The target is azurin, a bacterial copper protein that carries electrons. The site considered here poses a mixed chemical problem. Met50, Leu101, Phe147, Trp151 and Ile153 offer greasy or aromatic surface, while Glu94, Gln98, Ser152 and other polar groups sit close by. A binder has to cover the first kind without leaving the second unsatisfied.

Target sequence, azurin: MTIFNIITINSFLSGLIISLNSLIFSDFNFDSFSKNVDEIKIEVISNDQMEFIPNMLLVNAGQKIVLTLKHTGKLDKSIMGHNLVLLKKGTSIEKFGQAALTFSQNDYIPTNSNAIIAYTDLIGGGESSTITFDAPEKGIYDFICSFPGHWSIMKGKLIVK

The binder was a small helical protein of 63 residues. Its first helix ran past Ile79, Met50 and Ile153, and its second past Ile153, Trp151 and Leu101.

Starting binder sequence: VMPFSAFKAIYEAMKKNPNVSKADVEILKKIFERQKDDPEFLRQLREEGKSEEDVEELMRKIQ

Every structure and every outcome described here was computed, not measured, and the predictions of binding may be mistaken. Each variant was compared with the working design, meaning the best one so far.

### Ile31Arg

The first variant made one change in the binder's second helix, Ile31Arg. It was inferior by the score, and by a wide margin, so the starting binder remained the working design. Ile31 had rested against the target's Leu101. With Arg31, the model no longer settled on a convincing placement. A likely reason is that a charged side chain is a poor partner for greasy leucine.

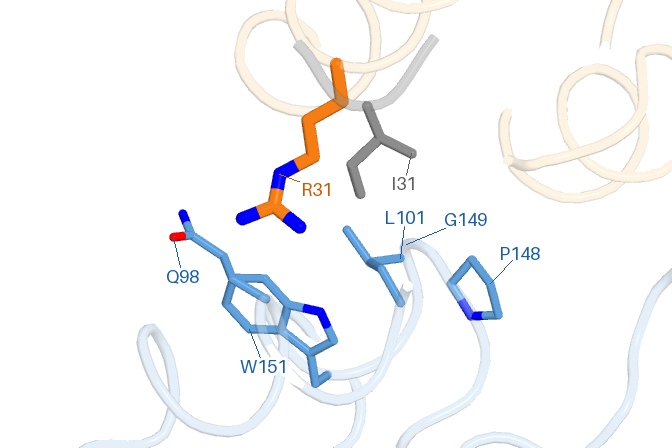
Ile31Arg, with the old side chain in gray, the new one in orange and the target's Gln98, Leu101, Pro148, Gly149 and Trp151 in blue. Here and below, any dashes link polar atoms that lie close in one sampled model; some don't hold up in repeat predictions, and the text doesn't count them.

### Ile10Leu/Ala13Asn

Next came two changes in the first helix, Ile10Leu/Ala13Asn. The predicted effect was strongly negative, and neither change was kept. In the working design, Ile10 touched the target's Met50, Gly149 and His150, and Ala13 lay against Gln49 and Met50. The variant had no reliable predicted placement. Asparagine is bulkier and more polar than alanine, which may have hurt beside Met50, but the pair was never separated.

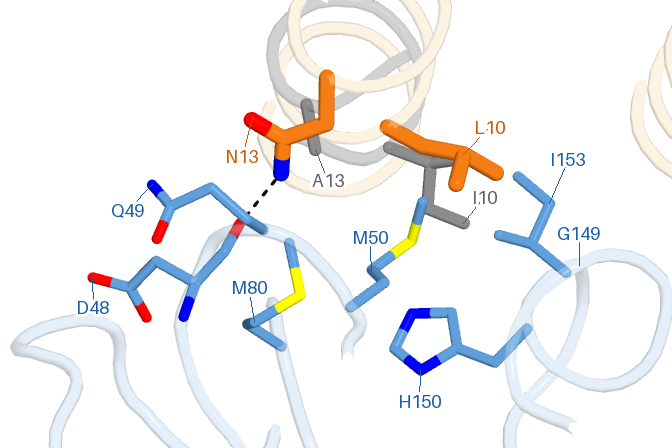
Ile10Leu/Ala13Asn, with the target's Asp48, Gln49, Met50, Met80, Gly149, His150 and Ile153.

### Val20Ala

This variant trimmed a loop residue between the first two helices: Val20Ala. It was superior by the score, and it became the working design. Both the old valine and the new alanine only grazed the target's Ile153. Elsewhere, the binder's Arg34 lost its contact with Leu101. Nothing in these contacts accounts for the gain.

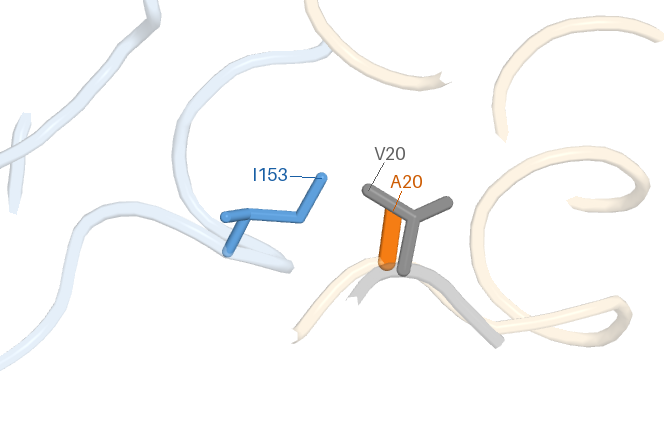
Val20Ala, beside the target's Ile153.

### Asp24His

With Ala20 in place, Asp24His changed a residue in the second helix. By the score the variant was far inferior, and Asp24 stayed. Asp24 had hydrogen-bonded to the target's Ser152 and touched Ile153. His24 still touched Ile153, added packing on Ser152, and hydrogen-bonded to that serine's backbone. The contact list therefore looked no poorer. Loss of the negative charge may have mattered, but the contacts don't show it.

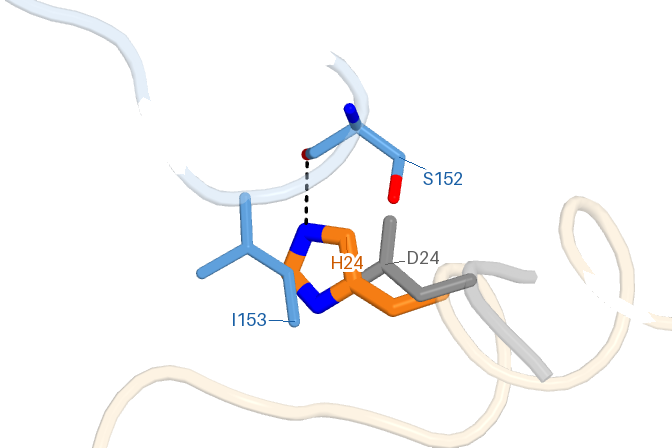
Asp24His, with the target's Ser152 and Ile153.

### Ile31Arg, with Ala20

Ile31Arg was then tried again, now in the Ala20 background. The predicted effect was again negative and large, so the working design was unchanged. Ile31 still covered the target's Leu101, and Arg31 again left the complex without a trustworthy placement. The earlier inference holds: this spot seems to suit a greasy side chain, not a charged one.

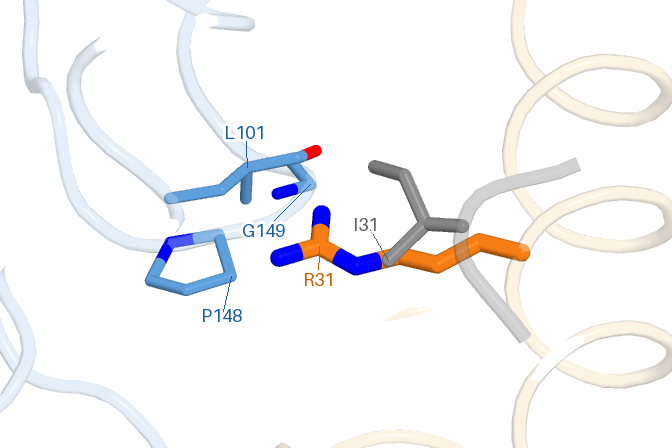
Ile31Arg in the Ala20 background, with the target's Leu101, Pro148 and Gly149.

### Ile10Trp/Asp24Leu

This variant joined a change in each of the first two helices, Ile10Trp/Asp24Leu. It proved much inferior by the score, and both were dropped. Ile10 had packed against the target's Met50 and His150, while Asp24 had bonded to Ser152 and touched Ile153. No dependable placement was predicted for the variant. Leucine cannot make a side-chain hydrogen bond, and tryptophan may be too large for its spot, but the blame cannot be divided.

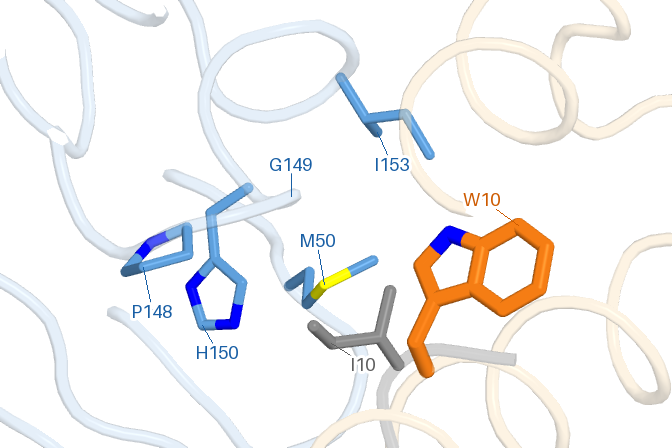
Ile10Trp, laid onto the earlier design's pose, with the target's Met50, Pro148, Gly149, His150 and Ile153.

### Ile31Thr

Position 31 came up once more, with a smaller replacement, Ile31Thr. The predicted effect was negative, and again large; isoleucine was retained. The packing of Ile31 on the target's Leu101 gave way to an uncertain placement. Threonine carries no charge, but it is smaller and more polar than isoleucine, so it probably offers leucine less greasy surface.

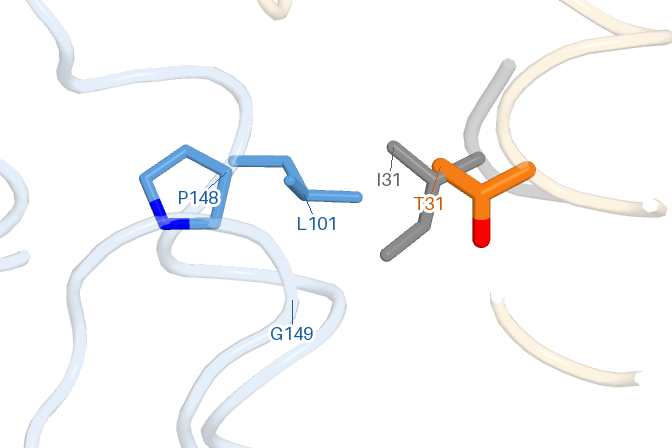
Ile31Thr, with the target's Leu101, Pro148 and Gly149.

### Asp24Ile

Here Asp24Ile put a greasy residue in the second helix. The variant was inferior by the score, with a large drop, and the working design kept its aspartate. Asp24 had paired a hydrogen bond to the target's Ser152 with contact to Ile153. The model could not place the isoleucine variant with confidence. The likely cost is polar: isoleucine's side chain has nothing with which to answer Ser152.

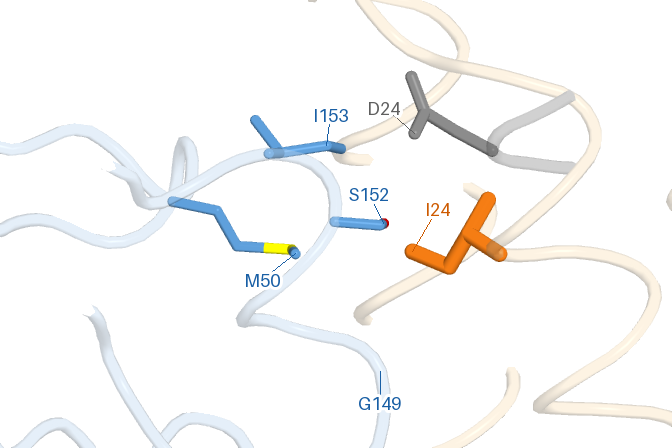
Asp24Ile, with the target's Met50, Gly149, Ser152 and Ile153.

### Lys8Glu/Ala23Ser

Two changes away from the target came together, Lys8Glu in the first helix and Ala23Ser in the second. The predicted effect was positive, and both were carried forward. Neither position made a steady contact with azurin before or after. Ile10 gained contact with the target's Gly149, while Asn17 lost a hydrogen bond to the backbone of Gln49. That mixed exchange does not explain the gain, and the two changes were not tested apart.

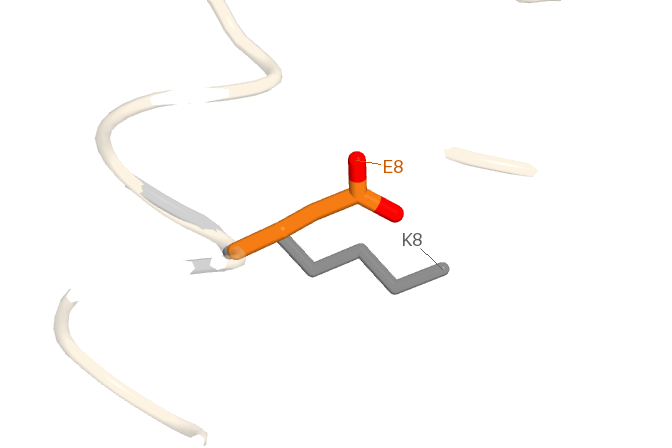
Lys8Glu, with no target residue close enough to be drawn.

### Met14Leu

Met14Leu swapped one greasy residue for another in the first helix. The variant was superior by the score and became the working design. Met14 had rested on the target's Ile153; Leu14 kept that contact and added Met50. The extra greasy contact plausibly helped.

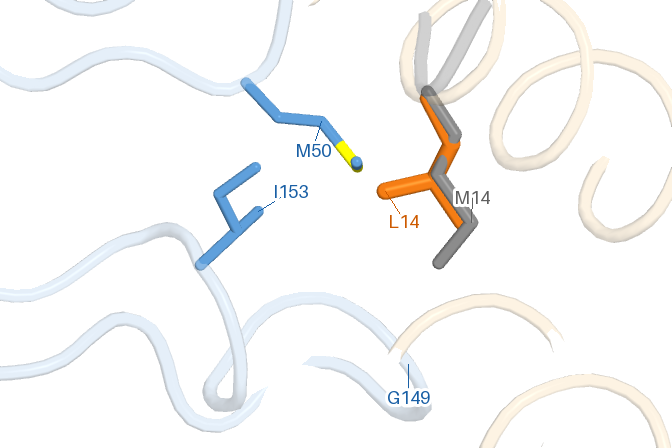
Met14Leu, with the target's Met50, Gly149 and Ile153.

### Asp24His/Ile27Gln

Histidine returned at position 24, this time with a neighbour in the second helix: Asp24His/Ile27Gln. By the score, this pair was far inferior, and the working design stood. His24 exchanged aspartate's bond to the target's Ser152 for one to that residue's backbone, and packed on Ser152 and Ile153. Gln27 kept Ile27's contact with Trp151. Meanwhile Met2 lost Phe147 and Leu14 lost Ile153. Losing those greasy contacts may explain part of the fall.

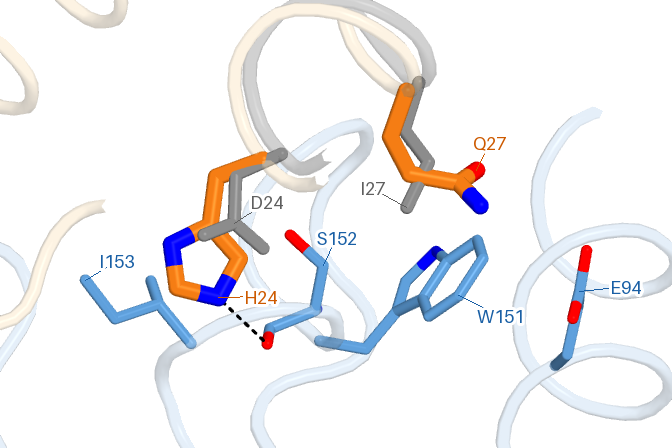
Asp24His/Ile27Gln, with the target's Glu94, Trp151, Ser152 and Ile153.

### Asp24His, with Leu14

Asp24His was then made alone in the Leu14 background. The predicted effect was negative, though not as severe as before, and Asp24 was kept. The histidine again bonded to the backbone of the target's Ser152 and packed on Ser152 and Ile153. More contacts did not bring a better prediction, and the contacts don't say why.

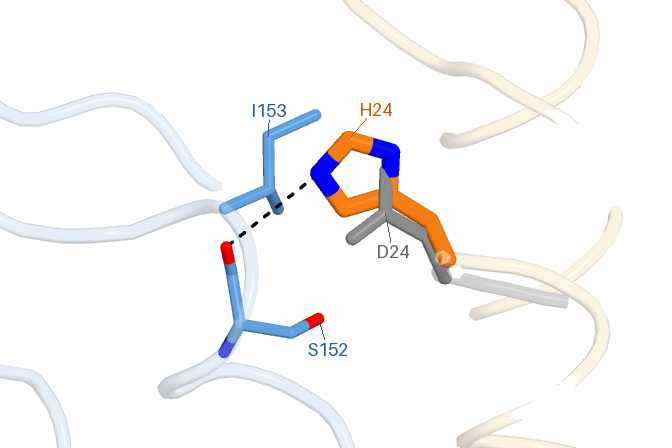
Asp24His in the Leu14 background, with the target's Ser152 and Ile153.

### Val1Ala/Asn17Tyr

This variant changed the binder's first residue and a loop residue after the first helix, Val1Ala/Asn17Tyr. It was inferior by the score, by a large margin, and was set aside. Val1 had hydrogen-bonded to the target's Ser104 through its own backbone, and Asn17 had brushed Gln49 and Ile153. Neither contact survived in a confident placement. Tyrosine's bulk may have been hard to fit, but the pair leaves that open.

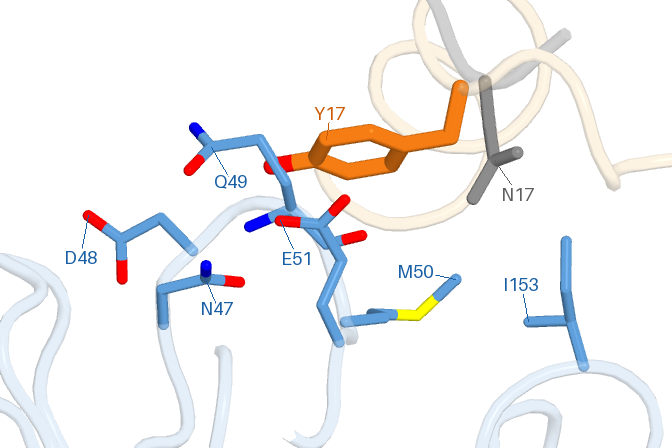
Asn17Tyr, laid onto the earlier design's pose, with the target's Asn47, Asp48, Gln49, Met50, Glu51 and Ile153.

### Met2Ile/Asn19Lys/Asp24His/Ile27Gln

Four changes were made at once: Met2Ile and Asn19Lys in loops, and Asp24His and Ile27Gln in the second helix. The predicted effect was positive, and all four entered the working design. Ile2 kept Met2's contacts with the target's Phe147 and Pro148. Lys19 lightly touched Asn55 as well as Ile153. His24 bonded to the backbone of Ser152, and Gln27 hydrogen-bonded to Glu94 and Ser152 while still covering Trp151. Those added polar contacts may have helped. Since His24 and Gln27 had failed as a pair, their company mattered, but Ile2 and Lys19 were not separated.

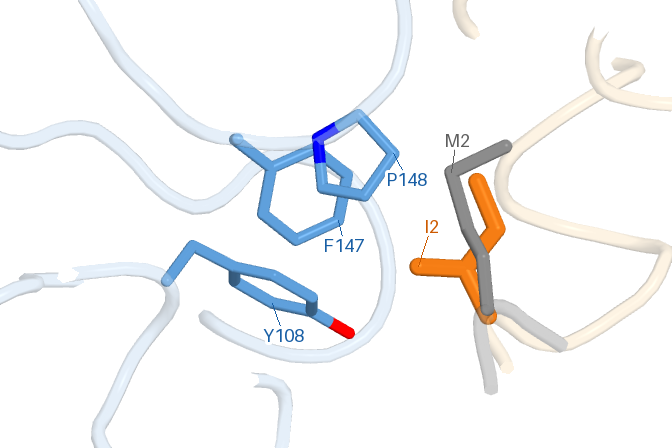
Met2Ile, with the target's Tyr108, Phe147 and Pro148.

### Ser5Lys/Leu14Arg/Ala20Ser/Gln27Leu

Another set of four followed, Ser5Lys/Leu14Arg/Ala20Ser/Gln27Leu. The variant was far inferior by the score, and none was kept. Lys5 still touched the target's Ile79, but Arg14 lost Met50, and Ser20 lost its faint touch on Ile153. Leu27 gained Gly149 and kept Trp151, yet gave up the hydrogen bonds to Glu94 and Ser152. The binder also shifted, costing Ile2 its contact with Phe147 and His24 its bond to Ser152. Lost polar and greasy contacts fit the fall, though no single change can be blamed.

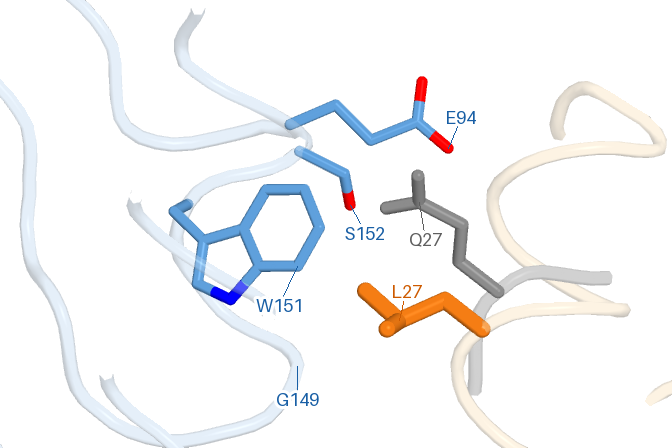
Gln27Leu, with the target's Glu94, Gly149, Trp151 and Ser152.

### Glu48Lys

Glu48Lys reversed a charge in the binder's third helix. The predicted effect was negative and large, so Glu48 remained. Neither side chain steadily touched azurin. The one recorded loss was elsewhere: Arg34's hydrogen bond to the target's Gln98. The charge reversal may have acted indirectly, but the contacts don't show how.

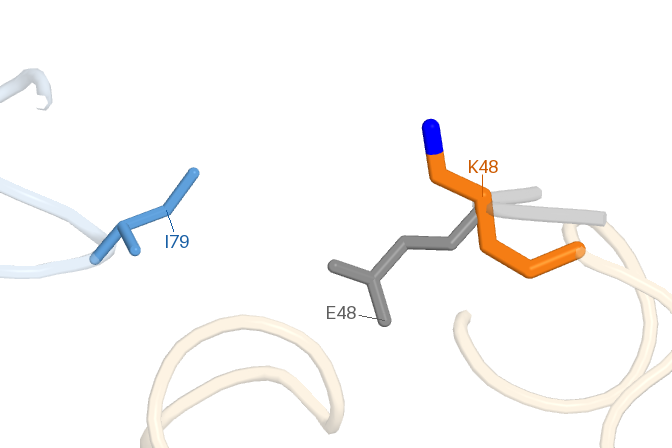
Glu48Lys, with the target's Ile79.

### The design that came through

The overall best was the variant carrying Ile2, Lys19, His24 and Gln27 on top of the earlier gains. It was far superior to the starting binder by the score, and its placement was predicted with confidence.

Final binder sequence: VIPFSAFEAIYEALKKNPKASKSHVEQLKKIFERQKDDPEFLRQLREEGKSEEDVEELMRKIQ

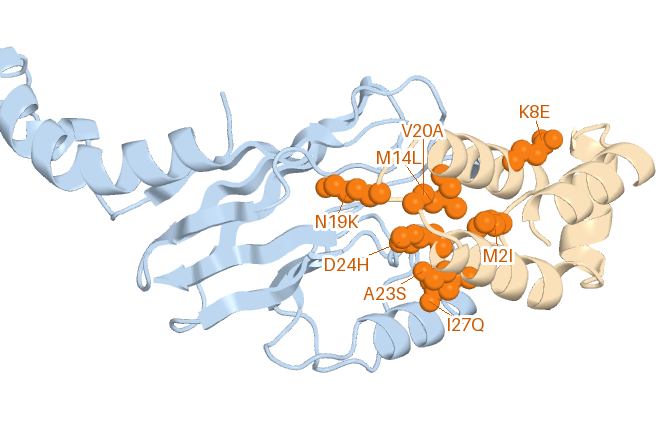
The whole final complex, with azurin in pale blue, the binder in pale orange and the side chains that differ from the start as orange spheres.

### What this target wants from a binder

The predictions favor a greasy core with polar groups at chosen points. Position 31 gives the clearest lesson: isoleucine suits Leu101, and both arginine and threonine failed there alone. Leucine at 14 is favored over methionine, covering Met50 and Ile153; arginine there appeared only in a failed group. Ile10 and Ala13 serve the Met50 side, and their replacements fared badly, though always in company. At position 2, isoleucine or methionine can cover Phe147 and Pro148.

Near Ser152, position 24 calls for a polar side chain. Isoleucine failed there alone, and leucine failed in a pair. Aspartate was the safer choice by itself; histidine succeeded only alongside Ile2, Lys19 and Gln27. Glutamine at 27 can cover Trp151 while reaching Glu94 and Ser152, but it too depended on its company. Arg34 adds contacts with Gln98 and Leu101.

What to avoid, then, is charge against Leu101 and a purely greasy residue facing Ser152. Contact counting alone is also a weak guide: Ala20 helped while barely touching azurin, and Lys48 hurt without touching it.